Q: The target is a CZB domain-containing protein from Alphaproteobacteria: MHERDLLAQVQAAIGAHGAWKLKLSTAVSTGRSDDEPASVCRDDLCRFGVWLHGPDIDPATRESKPYQVIRRLHAEFHQCAGAVLDLVKRGDQARARAFLEGEYTDRSATLIRALTLWKSELQAASELA

The starting design is an 86-residue minibinder: MDEKFREFLEILRRILEAFMADYERFKKFAENPDDEGMGFFDQIFELLDFFLKEAEEADEEEREKIYELLREINDMFMEAFEEREQ

Folding the sequences together gives this model.
Amino acid sequence: MHERDLLAQVQAAIGAHGAWKLKLSTAVSTGRSDDEPASVCRDDLCRFGVWLHGPDIDPATRESKPYQVIRRLHAEFHQCAGAVLDLVKRGDQARARAFLEGEYTDRSATLIRALTLWKSELQAASELA
Amino acid sequence: MDEKFREFLEILRRILEAFMADYERFKKFAENPDDEGMGFFDQIFELLDFFLKEAEEADEEEREKIYELLREINDMFMEAFEEREQ
Repeated sequence: MHERDLLAQVQAAIGAHGAWKLKLSTAVSTGRSDDEPASVCRDDLCRFGVWLHGPDIDPATRESKPYQVIRRLHAEFHQCAGAVLDLVKRGDQARARAFLEGEYTDRSATLIRALTLWKSELQAASELA
Repeated sequence: MDEKFREFLEILRRILEAFMADYERFKKFAENPDDEGMGFFDQIFELLDFFLKEAEEADEEEREKIYELLREINDMFMEAFEEREQ
């Protein structure tokens, strides 16, 4: 297990969340998206998701509470993101905006708080090594 | 009104040009951002979201131009932050 690799992935995931919000906000405002809801709703196609589900994570980390919490919250985040895009593609811009500003925002904030906590734990562990 | 949205377009063009001019450095930062840089990008994302929402009040021609630039900028950020490393 490479704690520096874990930290880098968690930091990158935190960094990417703003770009995801802009993508969804743009889709809601324009009523258009080139992304497929069926793809966006998956938690194993984005960069962080590929890593999270991939073979590079050692068993101890995979069994840890932070990993298990993040895996669940990340999946729920993608389900919400996919739901926004589905509403946009169905032409229901009002419900898409309400969902984006409500449920998606709540889920994103929860994921970011959990990622930030895990980042702090990884930073503390790295300093002890 | 028209002056406000012309200003938005100029700022958006500057943002796109700045990041594209040194895209490889930007991409390397996106792979391992530090806390100071994260704060800077959060401010940029908030500004872009503000422009997006304000553009809803622009006339159709201005709104379409703003939306096109925002989409290009967003595609650039998504590529840098979401592109997988070998």

Where do they meet?

A: The binder lays helices 3 and 4 along a helical stretch of the target, roughly A8 to T30. There the target offers small residues such as G15, G18 and A19 beside the larger W20 and L22, with R47, R97 and K119 around the edges. Nothing here is measured in a lab: structures and outcomes alike are computed. Each step builds on the best design so far.

Q: Binder R71, in helix 4, has no steady target contact. Could R71E cost the binder some of its grip?

A: Yes, the predicted grip loosens sharply. E71 forms a salt bridge with target R32, but binder P33 loses contact with target A12, and binder E82 loses its hydrogen bond to target W20. The new charge pair may come at the expense of the fit elsewhere.

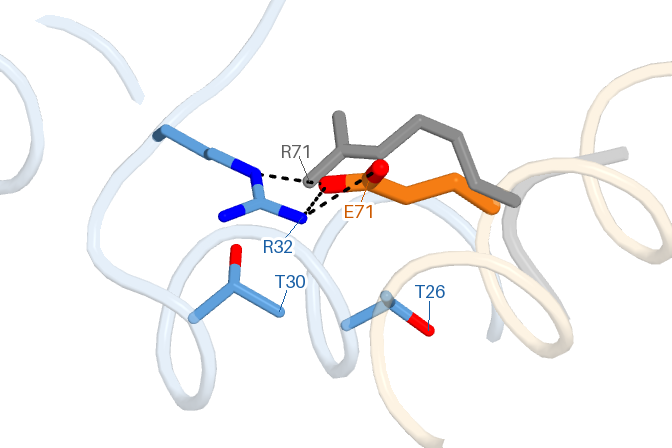
R71E near target T26, T30 and R32, with the old side chain gray, the new one orange and target residues blue. Each close-up shows one of several predicted models, with close polar atoms joined by dashes; only those that persist from model to model count as bonds in the text.

Q: Binder E56, in helix 3, hydrogen-bonds to target S29 and forms a salt bridge with R97. Does the design bind better with E56M?

A: No, it is predicted to bind far worse, and no reliable bound arrangement emerges. Methionine is uncharged, so losing the pairing with target R97 is a plausible cause.

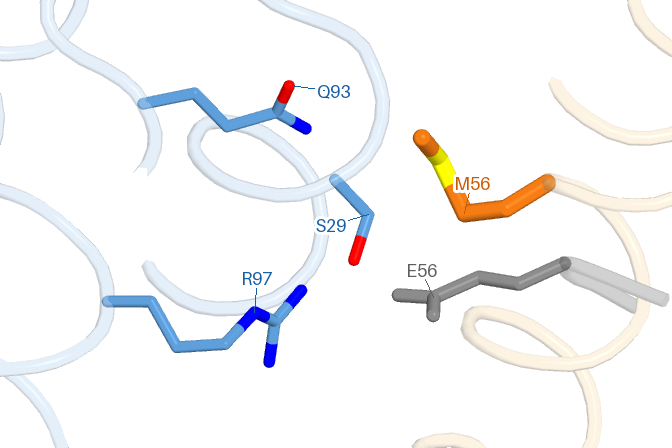
E56M beside target S29, Q93 and R97.

Q: Binder M38, in helix 3, rests against target I14 and G15. Would the M38E variant be expected to bind less well than the best design so far?

A: Yes, it is expected to bind much less well, and the binder's placement becomes uncertain. Glutamate probably pays heavily for giving up water against this nonpolar patch.

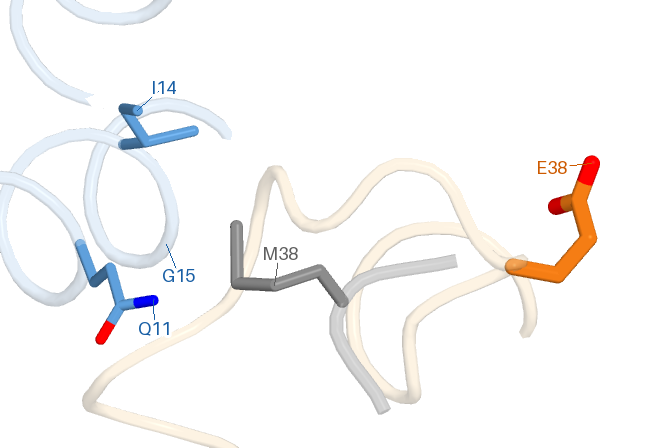
M38E laid onto the earlier design's pose, with target Q11, I14 and G15.

Q: Binder N74, in helix 4, touches target L22 and K23 and hydrogen-bonds to the latter's backbone. Does N74Y weaken the interaction?

A: Yes, it greatly weakens the modelled interaction, leaving no trustworthy contacts to inspect. The ring may be too bulky where the helices lie close together.

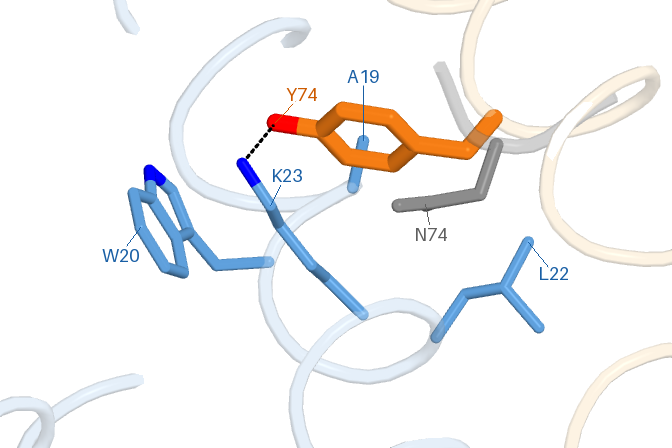
N74Y with target A19, W20, L22 and K23.

Q: In binder helix 3, D49 hydrogen-bonds to target S25, and L52 lies against target S25, T26 and S29. Binder A80, in helix 4, grazes target R47. What's the verdict on D49W, L52Q and A80D together?

A: Unfavourable, with far weaker predicted binding and no clear docking position. Added bulk at 49 or lost nonpolar packing at 52 could be responsible, but the three swaps can't be separated.

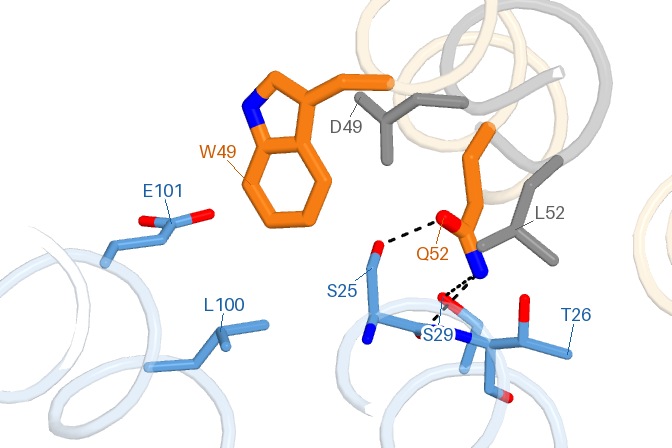
L52Q and D49W with target S25, T26, S29, L100 and E101.

Q: What's the likely effect of D49L alone, giving up that hydrogen bond to target S25?

A: Likely a gain in predicted binding, making this the best design so far. L49 settles against target K21 and L22. Leucine probably suits the spot because lysine's hydrocarbon stem and the neighbouring leucine offer a nonpolar surface.

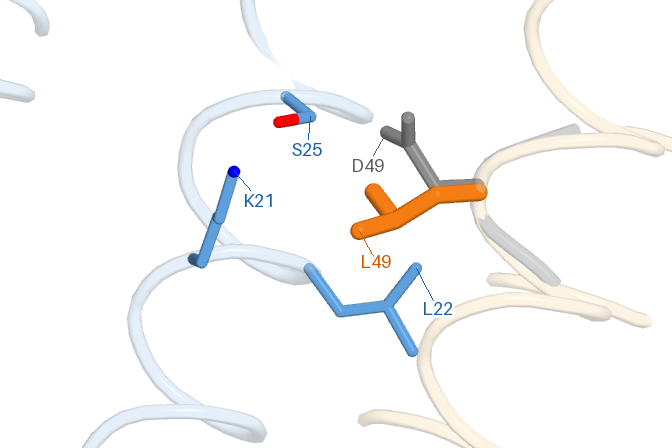
D49L beside target K21, L22 and S25.

Q: With L49 in place, binder R71 brushes target D34, and the binder's loop residue E83 brushes target R47. Binder N74 touches target L22 and K23 and hydrogen-bonds to the backbone of A19 and K23. Could R71E, N74I and E83G together cost some grip?

A: No, the predicted grip tightens, and all three carry forward. I74 fits against target L22, K23 and T26, E71 pairs with target R32, and G83 has no steady contact. Binder E31 and R84 lose their hold on target R47. No single swap can take the credit, though R71E's poor showing alone suggests that its effect depends on the surrounding sequence.

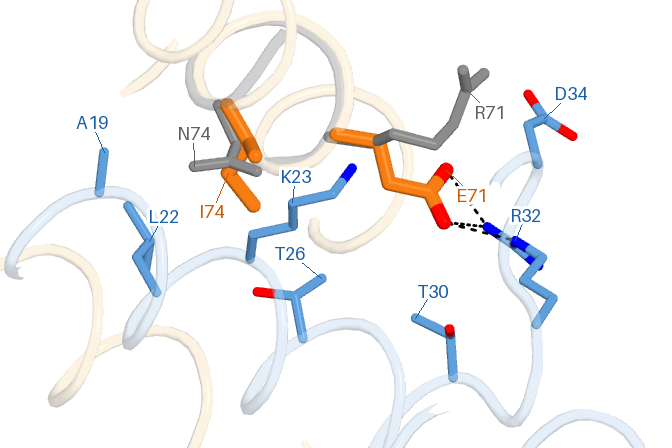
N74I and R71E with target A19, L22, K23, T26, T30, R32 and D34.

Q: P33, in a binder loop, sits against target Q11 and A12. Is binding better with P33D?

A: No, it is computed to be far worse. D33 finds no lasting partner, and binder M38 loses target G15. Binder D34 gains a salt bridge to target K119 and binder E56 a hydrogen bond to target S29, but these don't compensate. Proline's rigid ring may both supply packing and shape the loop.

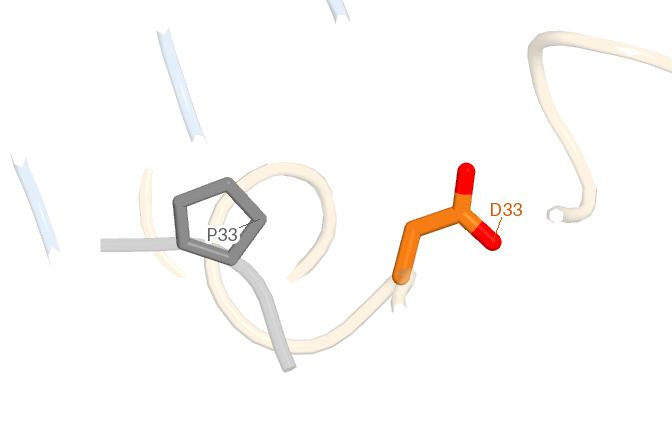
P33D with the old binder laid onto the new pose and no target residue near enough to draw.

Q: Binder E31, in helix 2, skims target A8, A12 and R47; binder N32, in the loop, skims target A8; and binder E56 pairs with target R97. Would a variant with E31Y, N32W and E56Y be expected to bind less well?

A: Yes, it is predicted to bind far less well, with no dependable placement. As with E56M, the charge facing target R97 disappears, although crowding from three new aromatic side chains could also contribute.

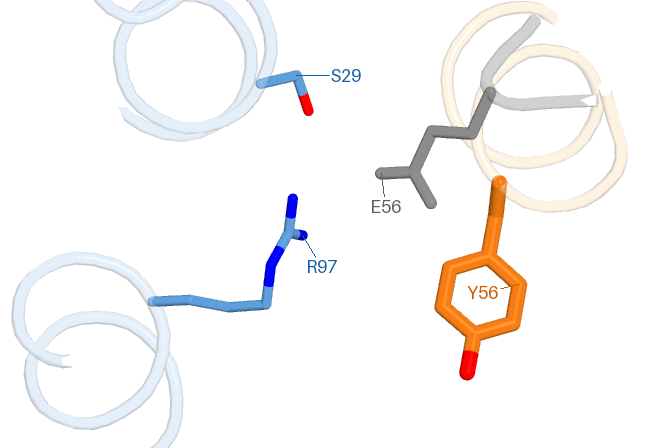
E56Y laid onto the earlier design's pose, with target S29 and R97.

Q: In binder helix 4, E64 forms a salt bridge with target R32, while E82 touches target C46 and hydrogen-bonds to W20 and the R47 backbone. Do E64S and E82A, plus E31F at the lightly engaged helix 2 position, weaken the interaction?

A: Yes, the predicted interaction weakens. F31 meets target A12, S64 has no steady partner, and A82 touches target W20 and bonds backbone to backbone with R47. Contacts also shift elsewhere: binder P33 moves to target L7, and binder D35 loses target K119. The lost salt bridges may outweigh the gains, but no swap is isolated.

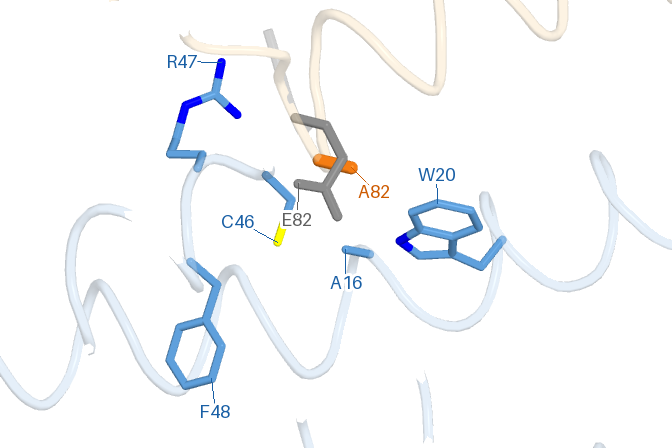
E82A with target A16, W20, C46, R47 and F48.

Q: What's the verdict on E82Y alone, replacing the glutamate that holds target W20, C46 and R47?

A: Unfavourable, with weaker predicted binding. Y82 lies against target A16, W20 and C46 and still hydrogen-bonds to W20, but not to the R47 backbone. Glutamate's branched carboxylate may serve both polar partners better than tyrosine's hydroxyl can.

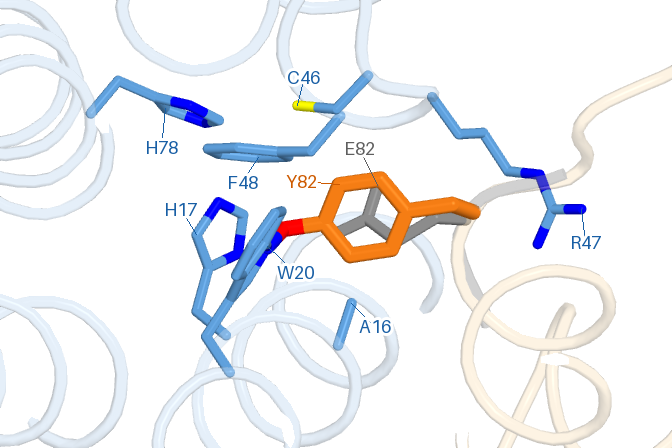
E82Y among target A16, H17, W20, C46, R47, F48 and H78.

Q: Binder N32 only just reaches target A8. What's the likely effect of N32S?

A: Likely no real change, so N32 stays. Serine makes the same glancing contact, suggesting that either small polar residue will do in this loop position.

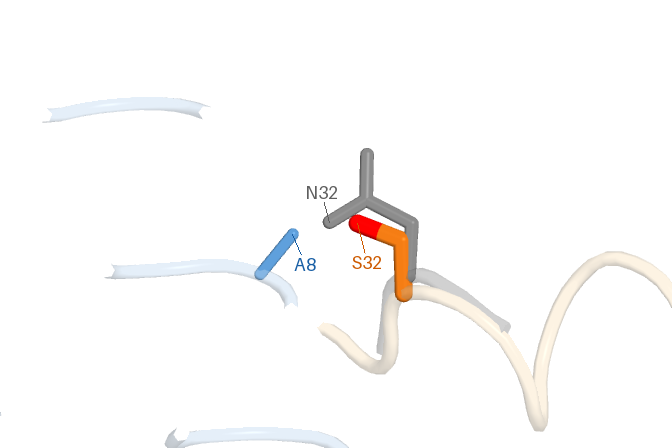
N32S beside target A8.

Q: Binder E56 pairs with target R97, binder E68 in helix 4 grazes target R32, and binder I74 covers target L22, K23 and T26. Could a step combining E56D, E68M and I74F cost some grip?

A: Yes, the modelled grip loosens greatly. The shorter D56 loses the salt bridge, M68 still only grazes target R32, and F74 keeps target L22 and T26 but not K23. Binder D75 gains a salt bridge to target K23, while binder F45 and L48 lose target G18 and L22, respectively. Short reach at 56 and a ring wedging the helices apart are both plausible causes.

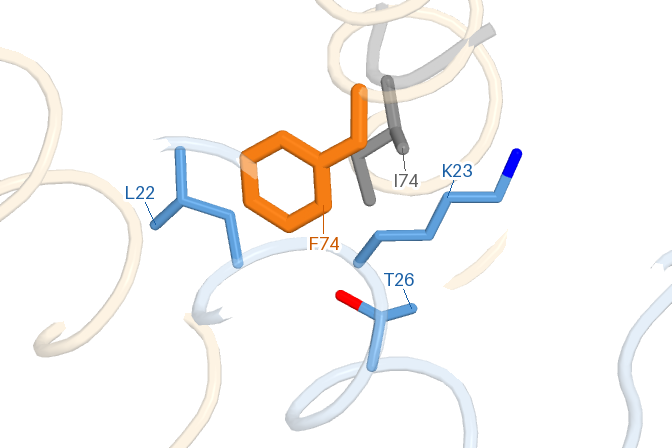
I74F with target L22, K23 and T26.

Q: Binder M78, in helix 4, nestles against target A19, W20 and K23. Binder L52 covers target S25, T26 and S29, and binder N32 brushes target A8. Does the design bind better with N32F, L52Y and M78Q?

A: No, far worse by prediction, and the bound arrangement is unresolved. Tyrosine may crowd position 52 and glutamine may be too polar at 78, but the blame can't be assigned.

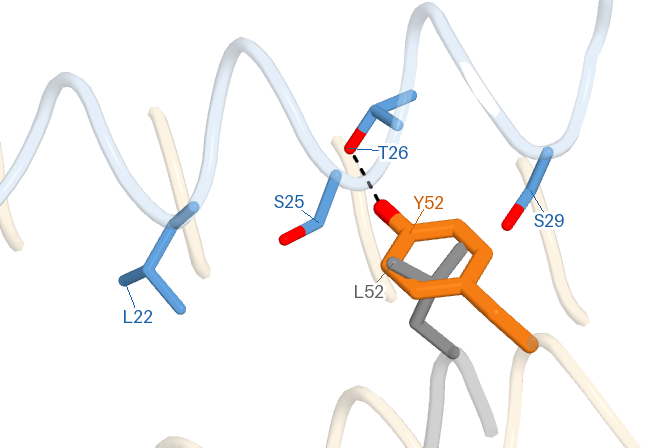
L52Y beside target L22, S25, T26 and S29.

Q: Binder E79, in helix 4, makes no consistent target contact. Would the E79K variant be expected to bind less well?

A: No, comparable binding is expected, and E79 stays. Lysine finds no partner either, which probably explains why reversing the charge matters so little.

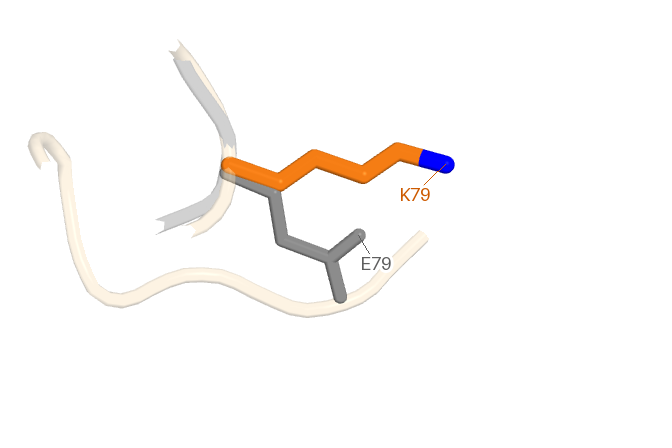
E79K, with no target residue close enough to draw.

Q: Binder F45, in helix 3, lies over target G18 and A19. Does F45I weaken the interaction?

A: No, the predicted interaction tightens, giving a new best design so far. I45 keeps target G18 and trades A19 for L22. The compact, branched side chain may fit better beside binder L48 and L49, which touch that same leucine.

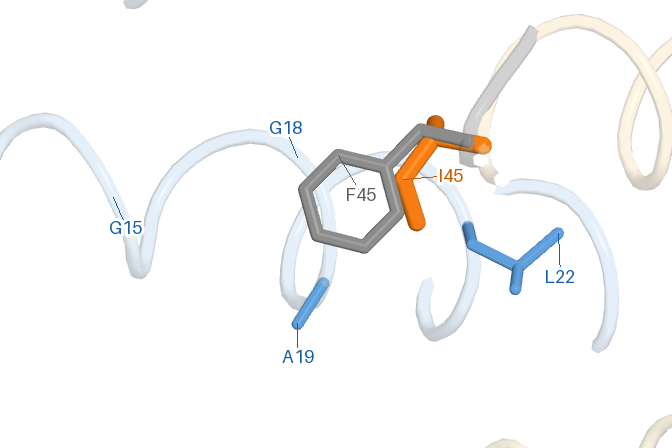
F45I with target G15, G18, A19 and L22.

Q: Binder I74 still rests on target L22, K23 and T26. What's the verdict on I74Q?

A: Neutral. Predicted binding is essentially unchanged, so I74 stays. Q74 keeps target L22 and K23, though not T26, suggesting that moderate size matters more here than being strictly nonpolar.

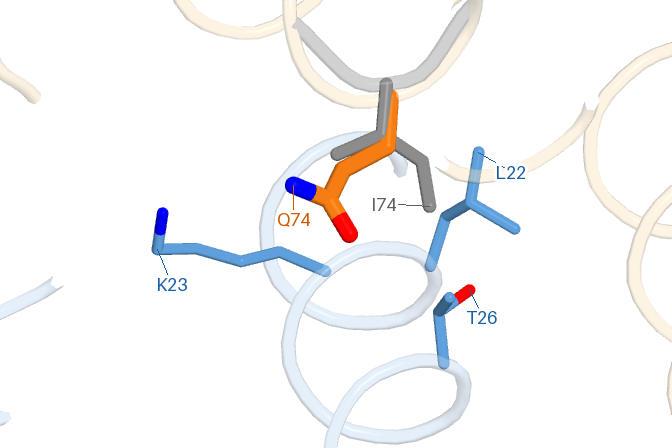
I74Q beside target L22, K23 and T26.

Q: Which design comes out best overall?

A: The one carrying F45I, D49L, R71E, N74I and E83G. It is predicted to bind far better than the start, with a confidently modelled interface.

Its sequence is: MDEKFREFLEILRRILEAFMADYERFKKFAENPDDEGMGFFDQIIELLLFFLKEAEEADEEEREKIYELLEEIIDMFMEAFEGREQ

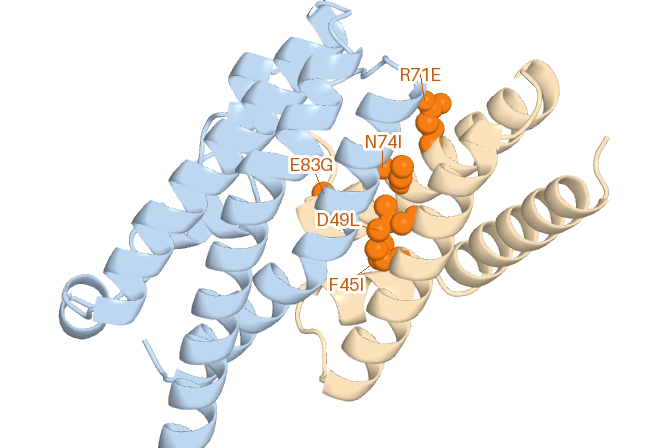
The whole final complex, with the target pale blue, the binder pale orange and side chains that differ from the start as orange spheres.

Q: So what does this target want from a binder?

A: The predictions favour medium-sized nonpolar side chains around target L22, which binder I45, L48, L49 and I74 surround along with F77. The clearest evidence is for isoleucine at 45 and leucine at 49, each a gain alone; position 74 also accepts glutamine. Binder P33, M38, L52, Y67, M78 and F81 extend the packing along the target helix.

Around that strip, they favour acidic side chains that reach the target's basic ones: binder D35 to target K119, binder E56 to target R97, and binder E64 and E71 to target R32, though E71 appears in a gain only alongside other swaps. Glutamate is also preferred at binder 82, for hydrogen bonds to target W20 and the R47 backbone.

They argue against acidic residues at binder 33 and 38, aromatic rings at 74, and giving up the glutamate at 56. Changing binder L52 or M78 looks risky, though that evidence comes only from combined swaps. Binder 32 tolerates serine and 79 tolerates lysine, with no predicted benefit.